# Side-chain changes in a minibinder against a CYTH domain-containing protein

Target, a CYTH domain-containing protein from Petrotogaceae (possibly a single domain of it): MKYENERKYRILDKYIFKKLVSQAFDEWLILQWYDKNGLRTRLEIKKGKKVWTTNLKKEITKGLREEEEGFINEKEIDFDNLKSQRMVMKKRYLLNKDPEIVVDELLNPDSCIRYKKEFSEIMYLLEIEEKGKKVDLTKFLMDFLGDIFWKLEDLTYLDGYNNSDFAGEHECDLNKLIRM

Starting minibinder, 93 residues: MSNDLPRQLRYRDRDGNKYVVVPIEAPNPDSDDPDDLILGQQVFRKEPDGKYTDLGVIPMTEAEAEEADRNRVPGEPSPLIPYVERFLEELRR

Backbone model:
């Protein structure tokens, strides 16, 4: 039985955000889109290199779930279709590999995305996820962050704080953003 | 988005002992089904050396947790405090 495998927090203060990401040892840009059927298309950009993936979780019958995840070539991307899908743009910073600790900065260049939540509620997020080692994630995070832990708001059990929940309609110039 | 209070709680008892309380899903103690989860409050005691000792989980229904969350007021004591106090009293025997 899995008791829990990740926790999610809001970082309350941009000074705390800056302090945390100054300790990151890796970072990359993420653009992702959601269609009405739950298919996620994600682009990761790191030092000019682009990786496209898709992810679809589909319940086939009661109690049976199929997940399809895979790489996709940029030439196969229908950009007109992505313009009609809800979008999230974020910078991800890696602070620890196992358990995985990341900080996400939500982005909205030229305000081209109409996020479904107030930006200040979702702009700075921290996630910790169990990977290989069994560990109490809260205890690990308290030890890892020290007093900074108290500058976080725990979102783990709140509805509406997943990317698919706050992704928004957009008018972004995708050709411009992808060259970033 | 005006109510930016941390959900984790620091609590100090009358003897000066320090505790941390955080939300957590845990197996329902009244059920044999390990997938029957309840939302509770995990309680840690902060030891003098700075380490944390897990004291267990205070069970709360979703309705209790939602009501406590709605009743949070900046500058006022947390609505969770009576739950924490009861839990700690039961641990003392």
């Amino acid at each position: 039985m899995k008791y829990e495998n990740e926790r999610k927090y809001r970082i309350l203060d941009k000074y705390i955000f800056k302090k945390l990401v100054s300790q990151a040892f890796d970072e990359w840009l993420i653009l992702q889109w959601y269609d009405k059927n739950g298919l996620r298309t994600r682009l990761e950009i790191k030092k000019g290199k682009k990786v496209w993936t898709t992810n679809l979780k589909k319940e086939i019958t009661k109690g049976l779930r199929e997940e399809e995840e895979g790489f996709i070539n940029e030439k196969e991307i229908d950009f007109d279709n992505l313009k009609s899908q809800r979008m999230v743009m974020k910078k991800r910073y890696l602070l620890n590999k196992d358990p995985e600790i990341v900080v996400d900065e939500l982005l909205n260049p030229d305000s081209c995305i109409r996020y479904k939540k107030e930006f200040s509620e979702i702009m700075y997020l921290l996630e910790i996820e169990e990977k290989g080692k069994k560990v109490d994630l809260t205890k690990f995070l308290m030890d890892f962050l020290g007093d900074i832990f108290w500058k976080l708001e725990d979102l783990t059990y709140l509805d509406g704080y997943n990317n698919s929940d706050f992704a928004g309609e957009h008018e972004c110039d995708l050709n411009k953003l992808i060259r970033m | 988005m005006s109510n930016d209070l941390p959900r984790q709680l620091r609590y100090r008892d009358r003897d000066g002992n320090k505790y941390v309380v955080v939300p957590i899903e845990a197996p329902n103690p009244d059920s044999d089904d390990p997938d029957d989860l309840i939302l509770g409050q995990q309680v840690f005691r902060k030891e003098p050396d700075g380490k944390y000792t897990d004291l267990g989980v205070i069970p709360m229904t979703e309705a209790e947790a939602e009501e406590a969350d709605r009743n949070r007021v900046p500058g006022e004591p947390s609505p969770l405090i009576p739950y924490v106090e009861r839990f700690l009293e039961e641990l003392r025997r």

The site spans a helical face of the target, including T138, K139, M142, F149 and W150, a strand from L152 to D154, and a loop bearing Y157 and L158. The binder meets it with its strands and an N-terminal loop. All structures and binding effects described here are computed, and none is measured experimentally.

Each trial alters the template, the best design so far, and is compared with it. Changes carry forward only where stated.

## Around target W150

Trial 1 makes the change L9F in the binder's first strand, where leucine only grazes target W150. The score is essentially unchanged. Phenylalanine also makes little contact with W150, so its larger ring seems to add little to the interface.

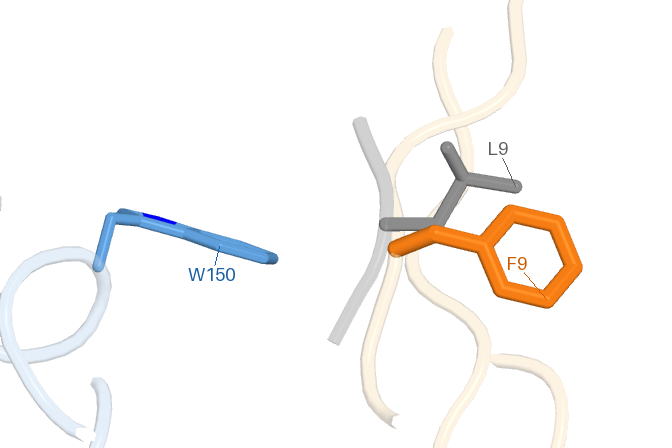
L9F beside target W150, with the old side chain gray, the new one orange and target residues blue. In every panel, a dashed line is a polar contact in that particular model; a bond that most other predictions lack is treated as absent in the text.

Trial 2 tests Q8R in the N-terminal loop. The glutamine lies against target F149 and W150 and hydrogen-bonds to the backbone of target F149 and L152. The modelled interaction gets much weaker. No reliable placement emerges for the arginine, which may be too long to reproduce the amide's hydrogen bonds.

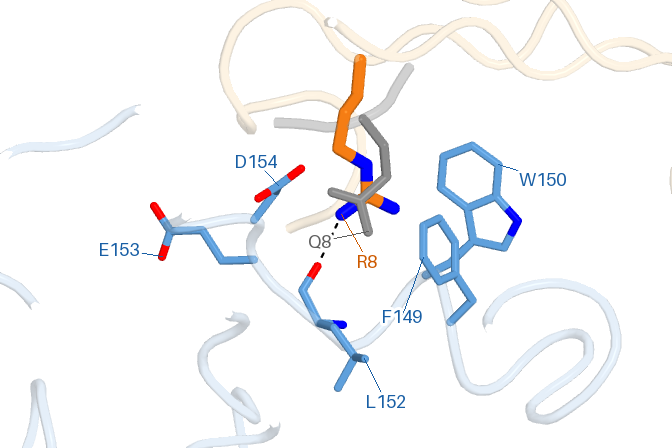
Q8R with target F149, W150, L152, E153 and D154.

Trial 3 combines L9F, at the fringe of target W150, with V20A in the second strand, where valine touches target M142 and W150. The pair is expected to help, and both changes enter the template. Alanine keeps the same partners, F9 stays peripheral, and binder V22 gains contact with target F149. Since L9F alone is neutral, V20A probably supplies the benefit, perhaps by letting the strand settle closer to the target.

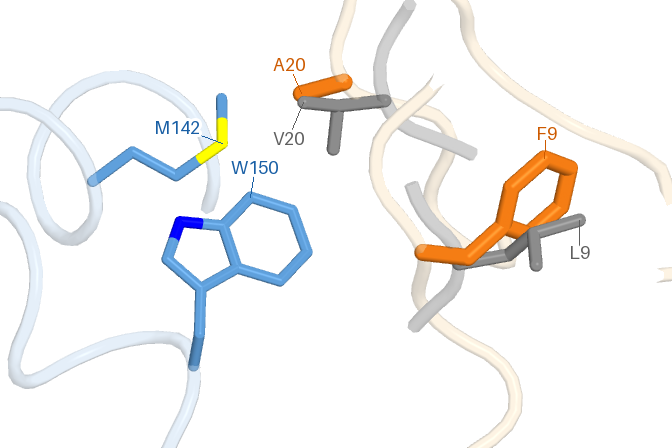
V20A and L9F with target M142 and W150.

## The helical face and target L158

Trial 4 introduces F44Q in the third strand, replacing a ring that rests on target K139 and M142. The variant is far inferior by the score, and its bound arrangement is uncertain. A polar amide is probably a poor substitute for phenylalanine against methionine and the hydrocarbon part of lysine.

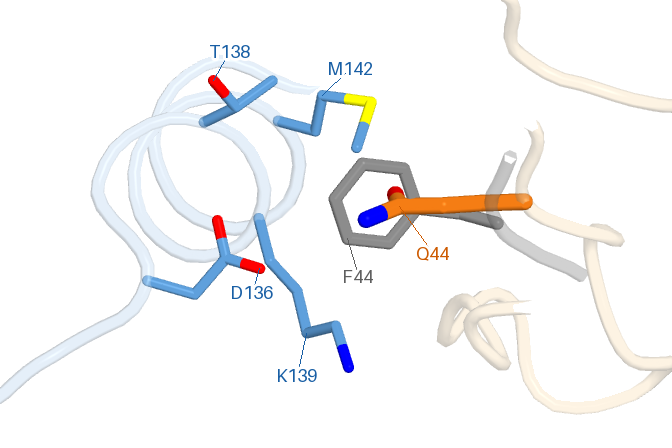
F44Q with target D136, T138, K139 and M142.

Trial 5 makes P6R in the N-terminal loop, where proline has only marginal contact with target L152 and E153. The modelled interaction stays about the same. Arginine reaches target L158, while binder F44 and K51 gain contact with target T138 and D143, respectively. The loss of a salt bridge between binder R10 and target D147 may offset these gains.

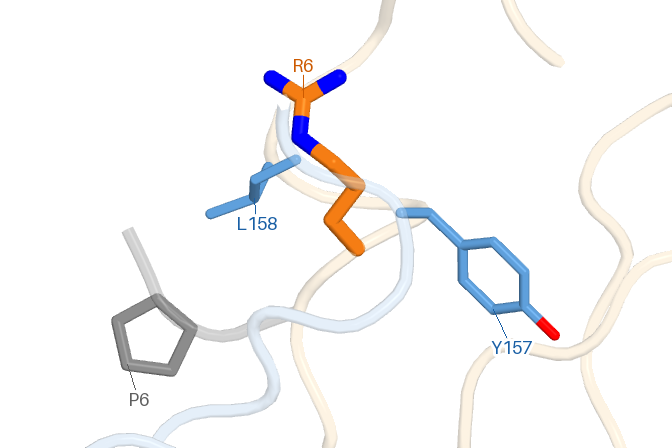
P6R with target Y157 and L158, the old binder laid onto the new pose.

Trial 6 replaces the same lightly engaged proline through P6A. This variant is superior by the score and becomes the template. Like arginine, alanine touches target L158, and the salt bridge from binder R10 is again lost, so these contacts do not explain the different outcomes. One possibility is that removing proline frees the loop, while a long, charged replacement carries a cost that cancels the benefit.

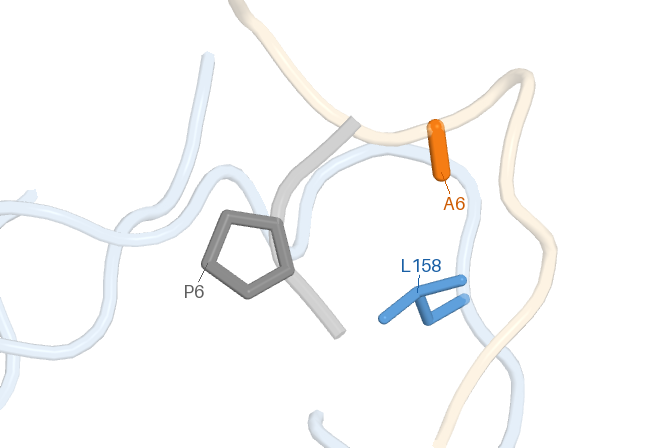
P6A with target L158, the old binder laid onto the new pose.

Trial 7 tests F44D, removing the ring that covers target K139 and M142. The change is expected to hurt greatly, and the prediction yields no dependable geometry. Aspartate offers little nonpolar surface, and the nearby lysine apparently cannot compensate. As with glutamine, lost hydrophobic packing is the likely cause.

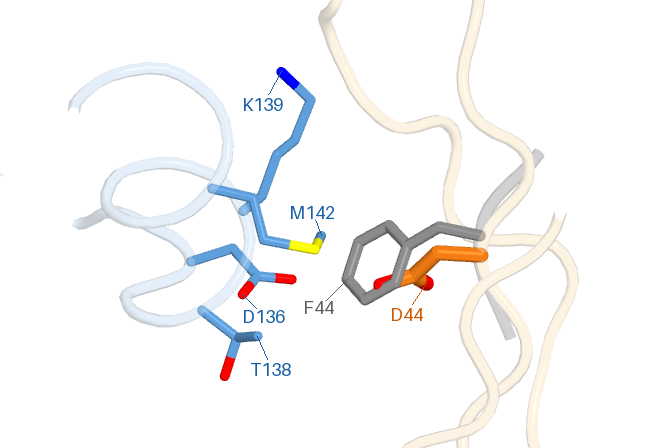
F44D with target D136, T138, K139 and M142, the variant laid onto the earlier design's pose.

## Strand contacts with target Y157 and M142

Trial 8 pairs L39W in the third strand with Y52T in the fourth. The leucine contacts target Y157; the tyrosine lies on target M142 and has a backbone hydrogen bond to target K139. The modelled interaction weakens sharply. Tryptophan still touches Y157, while threonine trades the tyrosine's contacts for a hydrogen bond to target D143. Either extra bulk at position 39 or reduced cover of M142 could be responsible, and the trial cannot separate them.

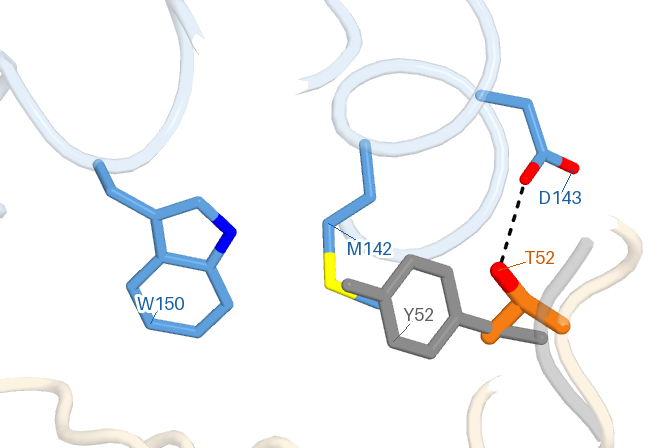
Y52T with target M142, D143 and W150.

Trial 9 makes E25V in the second strand, where glutamate leans on target Y157 and forms a backbone hydrogen bond to it. No appreciable effect is predicted. Valine preserves both interactions, suggesting that the backbone matters more here than the charge.

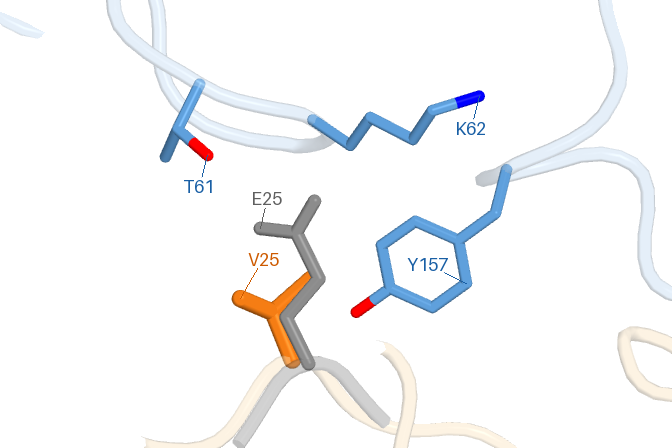
E25V with target T61, K62 and Y157.

Trial 10 applies F44E to the phenylalanine seated on target K139 and M142. By the score, the result is far inferior. Its contacts cannot be assigned with confidence. Glutamate reaches farther than aspartate but also fares badly, which again points to a need for nonpolar surface.

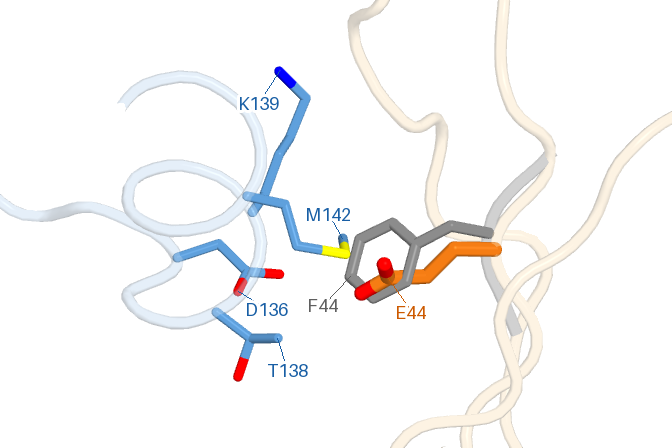
F44E with target D136, T138, K139 and M142, the variant laid onto the earlier design's pose.

Trial 11 tests L39Y at the leucine that meets target Y157. The modelled interaction becomes much weaker. The new tyrosine has no consistent contact with the target, although binder N3 picks up target L158. A flat, rigid ring may be unable to meet Y157 as the branched leucine does.

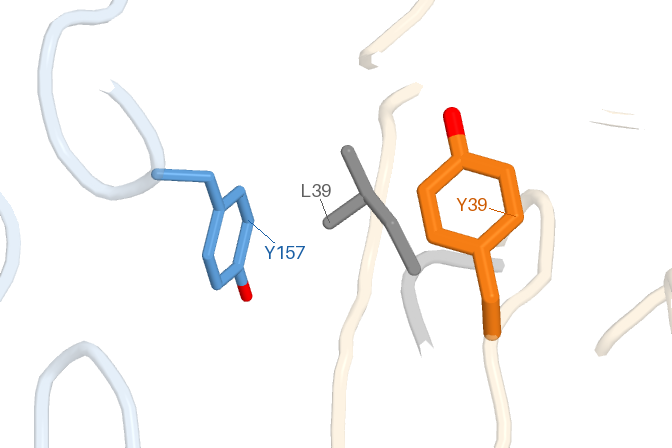
L39Y with target Y157.

## The binder's N-terminal loop

Trial 12 makes D4A at a loop residue with no persistent target contact. The change is expected to help and joins the template. Alanine also stays clear of the target. Elsewhere, binder Q8 gains contact with target D154 and binder V57 with target M1, while binder E25 comes near the like-charged target E4. No direct contact explains the gain, which might reflect altered loop shape or less negative charge near an acidic site.

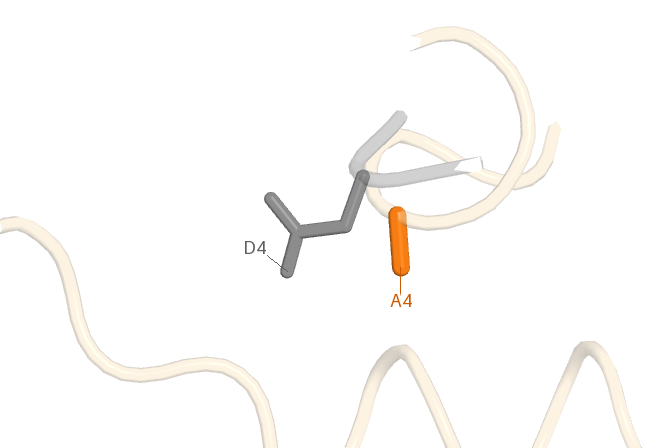
D4A, with no target residue close enough to be drawn.

Trial 13 introduces Q8E. In this template, the glutamine touches target F149, W150 and D154 and hydrogen-bonds to the backbone of target L152. The variant is inferior by the score. Glutamate keeps the packing but loses the hydrogen bond and places a negative charge beside D154. Together with Q8R, this suggests a preference for a neutral hydrogen-bond donor of glutamine's size.

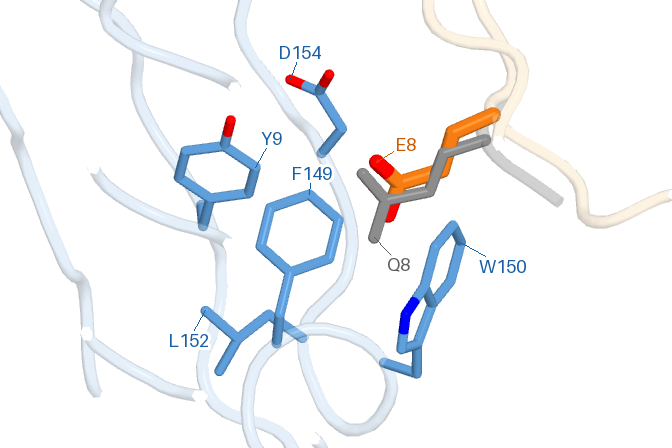
Q8E with target Y9, F149, W150, L152 and D154.

## Across the binder's strands

Trial 14 makes L39H, again replacing the leucine against target Y157. This is expected to hurt substantially. Histidine holds no stable target contact, and salt bridges from binder R7 to target E153 and from binder K46 to target D147 disappear. As with tyrosine, a ring seems to fit poorly here, and the disturbance may spread along the interface.

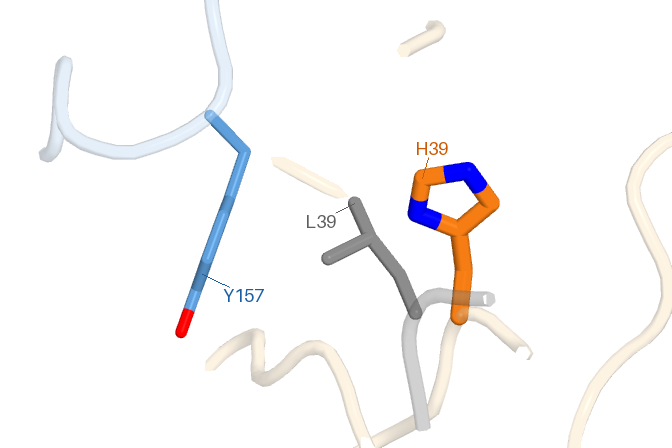
L39H with target Y157.

Trial 15 combines N3V and F44W. The asparagine just brushes target L158, whereas the phenylalanine sits against target T138, K139 and M142. The modelled interaction is far weaker. Valine has no lasting target contact, and tryptophan keeps M142 but exchanges T138 and K139 for target D136, which loses its hydrogen bond with binder Q42. The larger ring may be too bulky, although a contribution from N3V cannot be excluded.

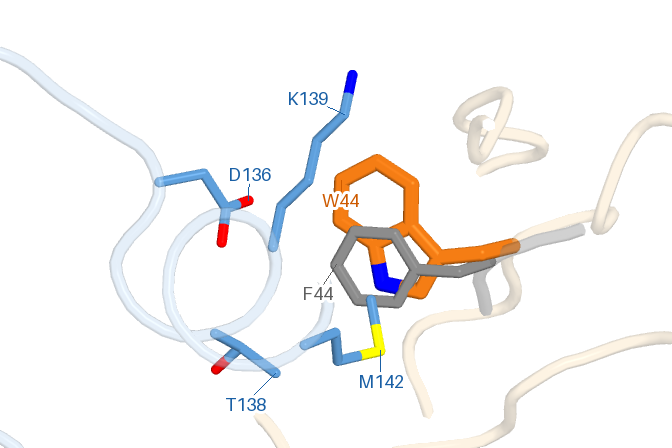
F44W with target D136, T138, K139 and M142.

Trial 16 joins R10M in the first strand with V22N in the second, where the old residues touch target W150 and T138, respectively. The variant is roughly level with the template by the score and is not adopted. Each new residue keeps its predecessor's partner. Methionine plausibly stands in for arginine's hydrocarbon stem and asparagine may suit the partly polar threonine, though opposing effects could also cancel.

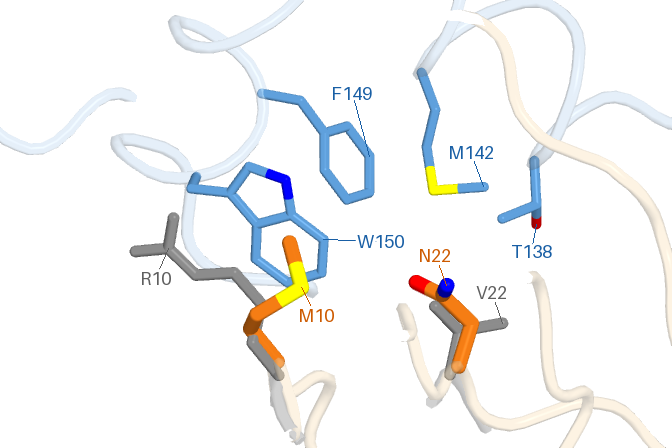
V22N and R10M with target T138, M142, F149 and W150.

## The whole interface

The best design is the template from trial 12, carrying D4A, P6A, L9F and V20A. It is far superior to the start by the score, and its interface is predicted with confidence.

Final sequence: MSNALARQFRYRDRDGNKYAVVPIEAPNPDSDDPDDLILGQQVFRKEPDGKYTDLGVIPMTEAEAEEADRNRVPGEPSPLIPYVERFLEELRR

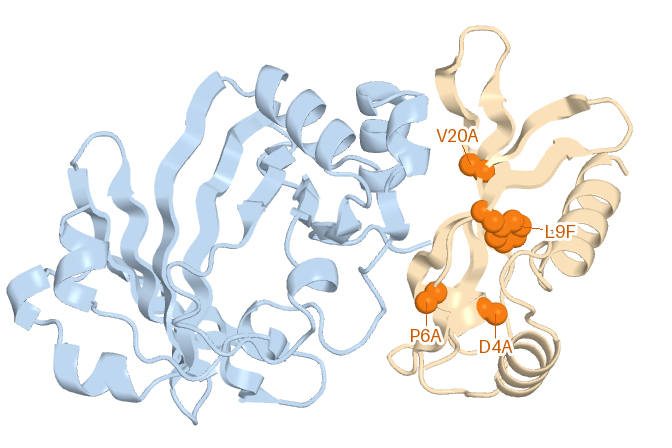
The final complex, with the target pale blue, the binder pale orange and side chains that differ from the start as orange spheres.

The predictions favor a binder anchored by Q8, L39 and F44. Position 8 suits a neutral amide that hydrogen-bonds to the backbone of target L152, position 39 a branched aliphatic side chain against target Y157, and position 44 a phenyl ring over target T138, K139 and M142. Binder Y52 also covers M142 and seems worth keeping, though it is never changed alone.

Around these anchors, the predictions favor alanine at binder positions 4, 6 and 20, while the changes tried at 9 and 25, and jointly at 10 and 22, are tolerated. They disfavor either charge at position 8, polar or acidic side chains at 44 and aromatic rings at 39. Tryptophan at 39 or 44 also looks unfavorable, although that evidence comes only from paired changes.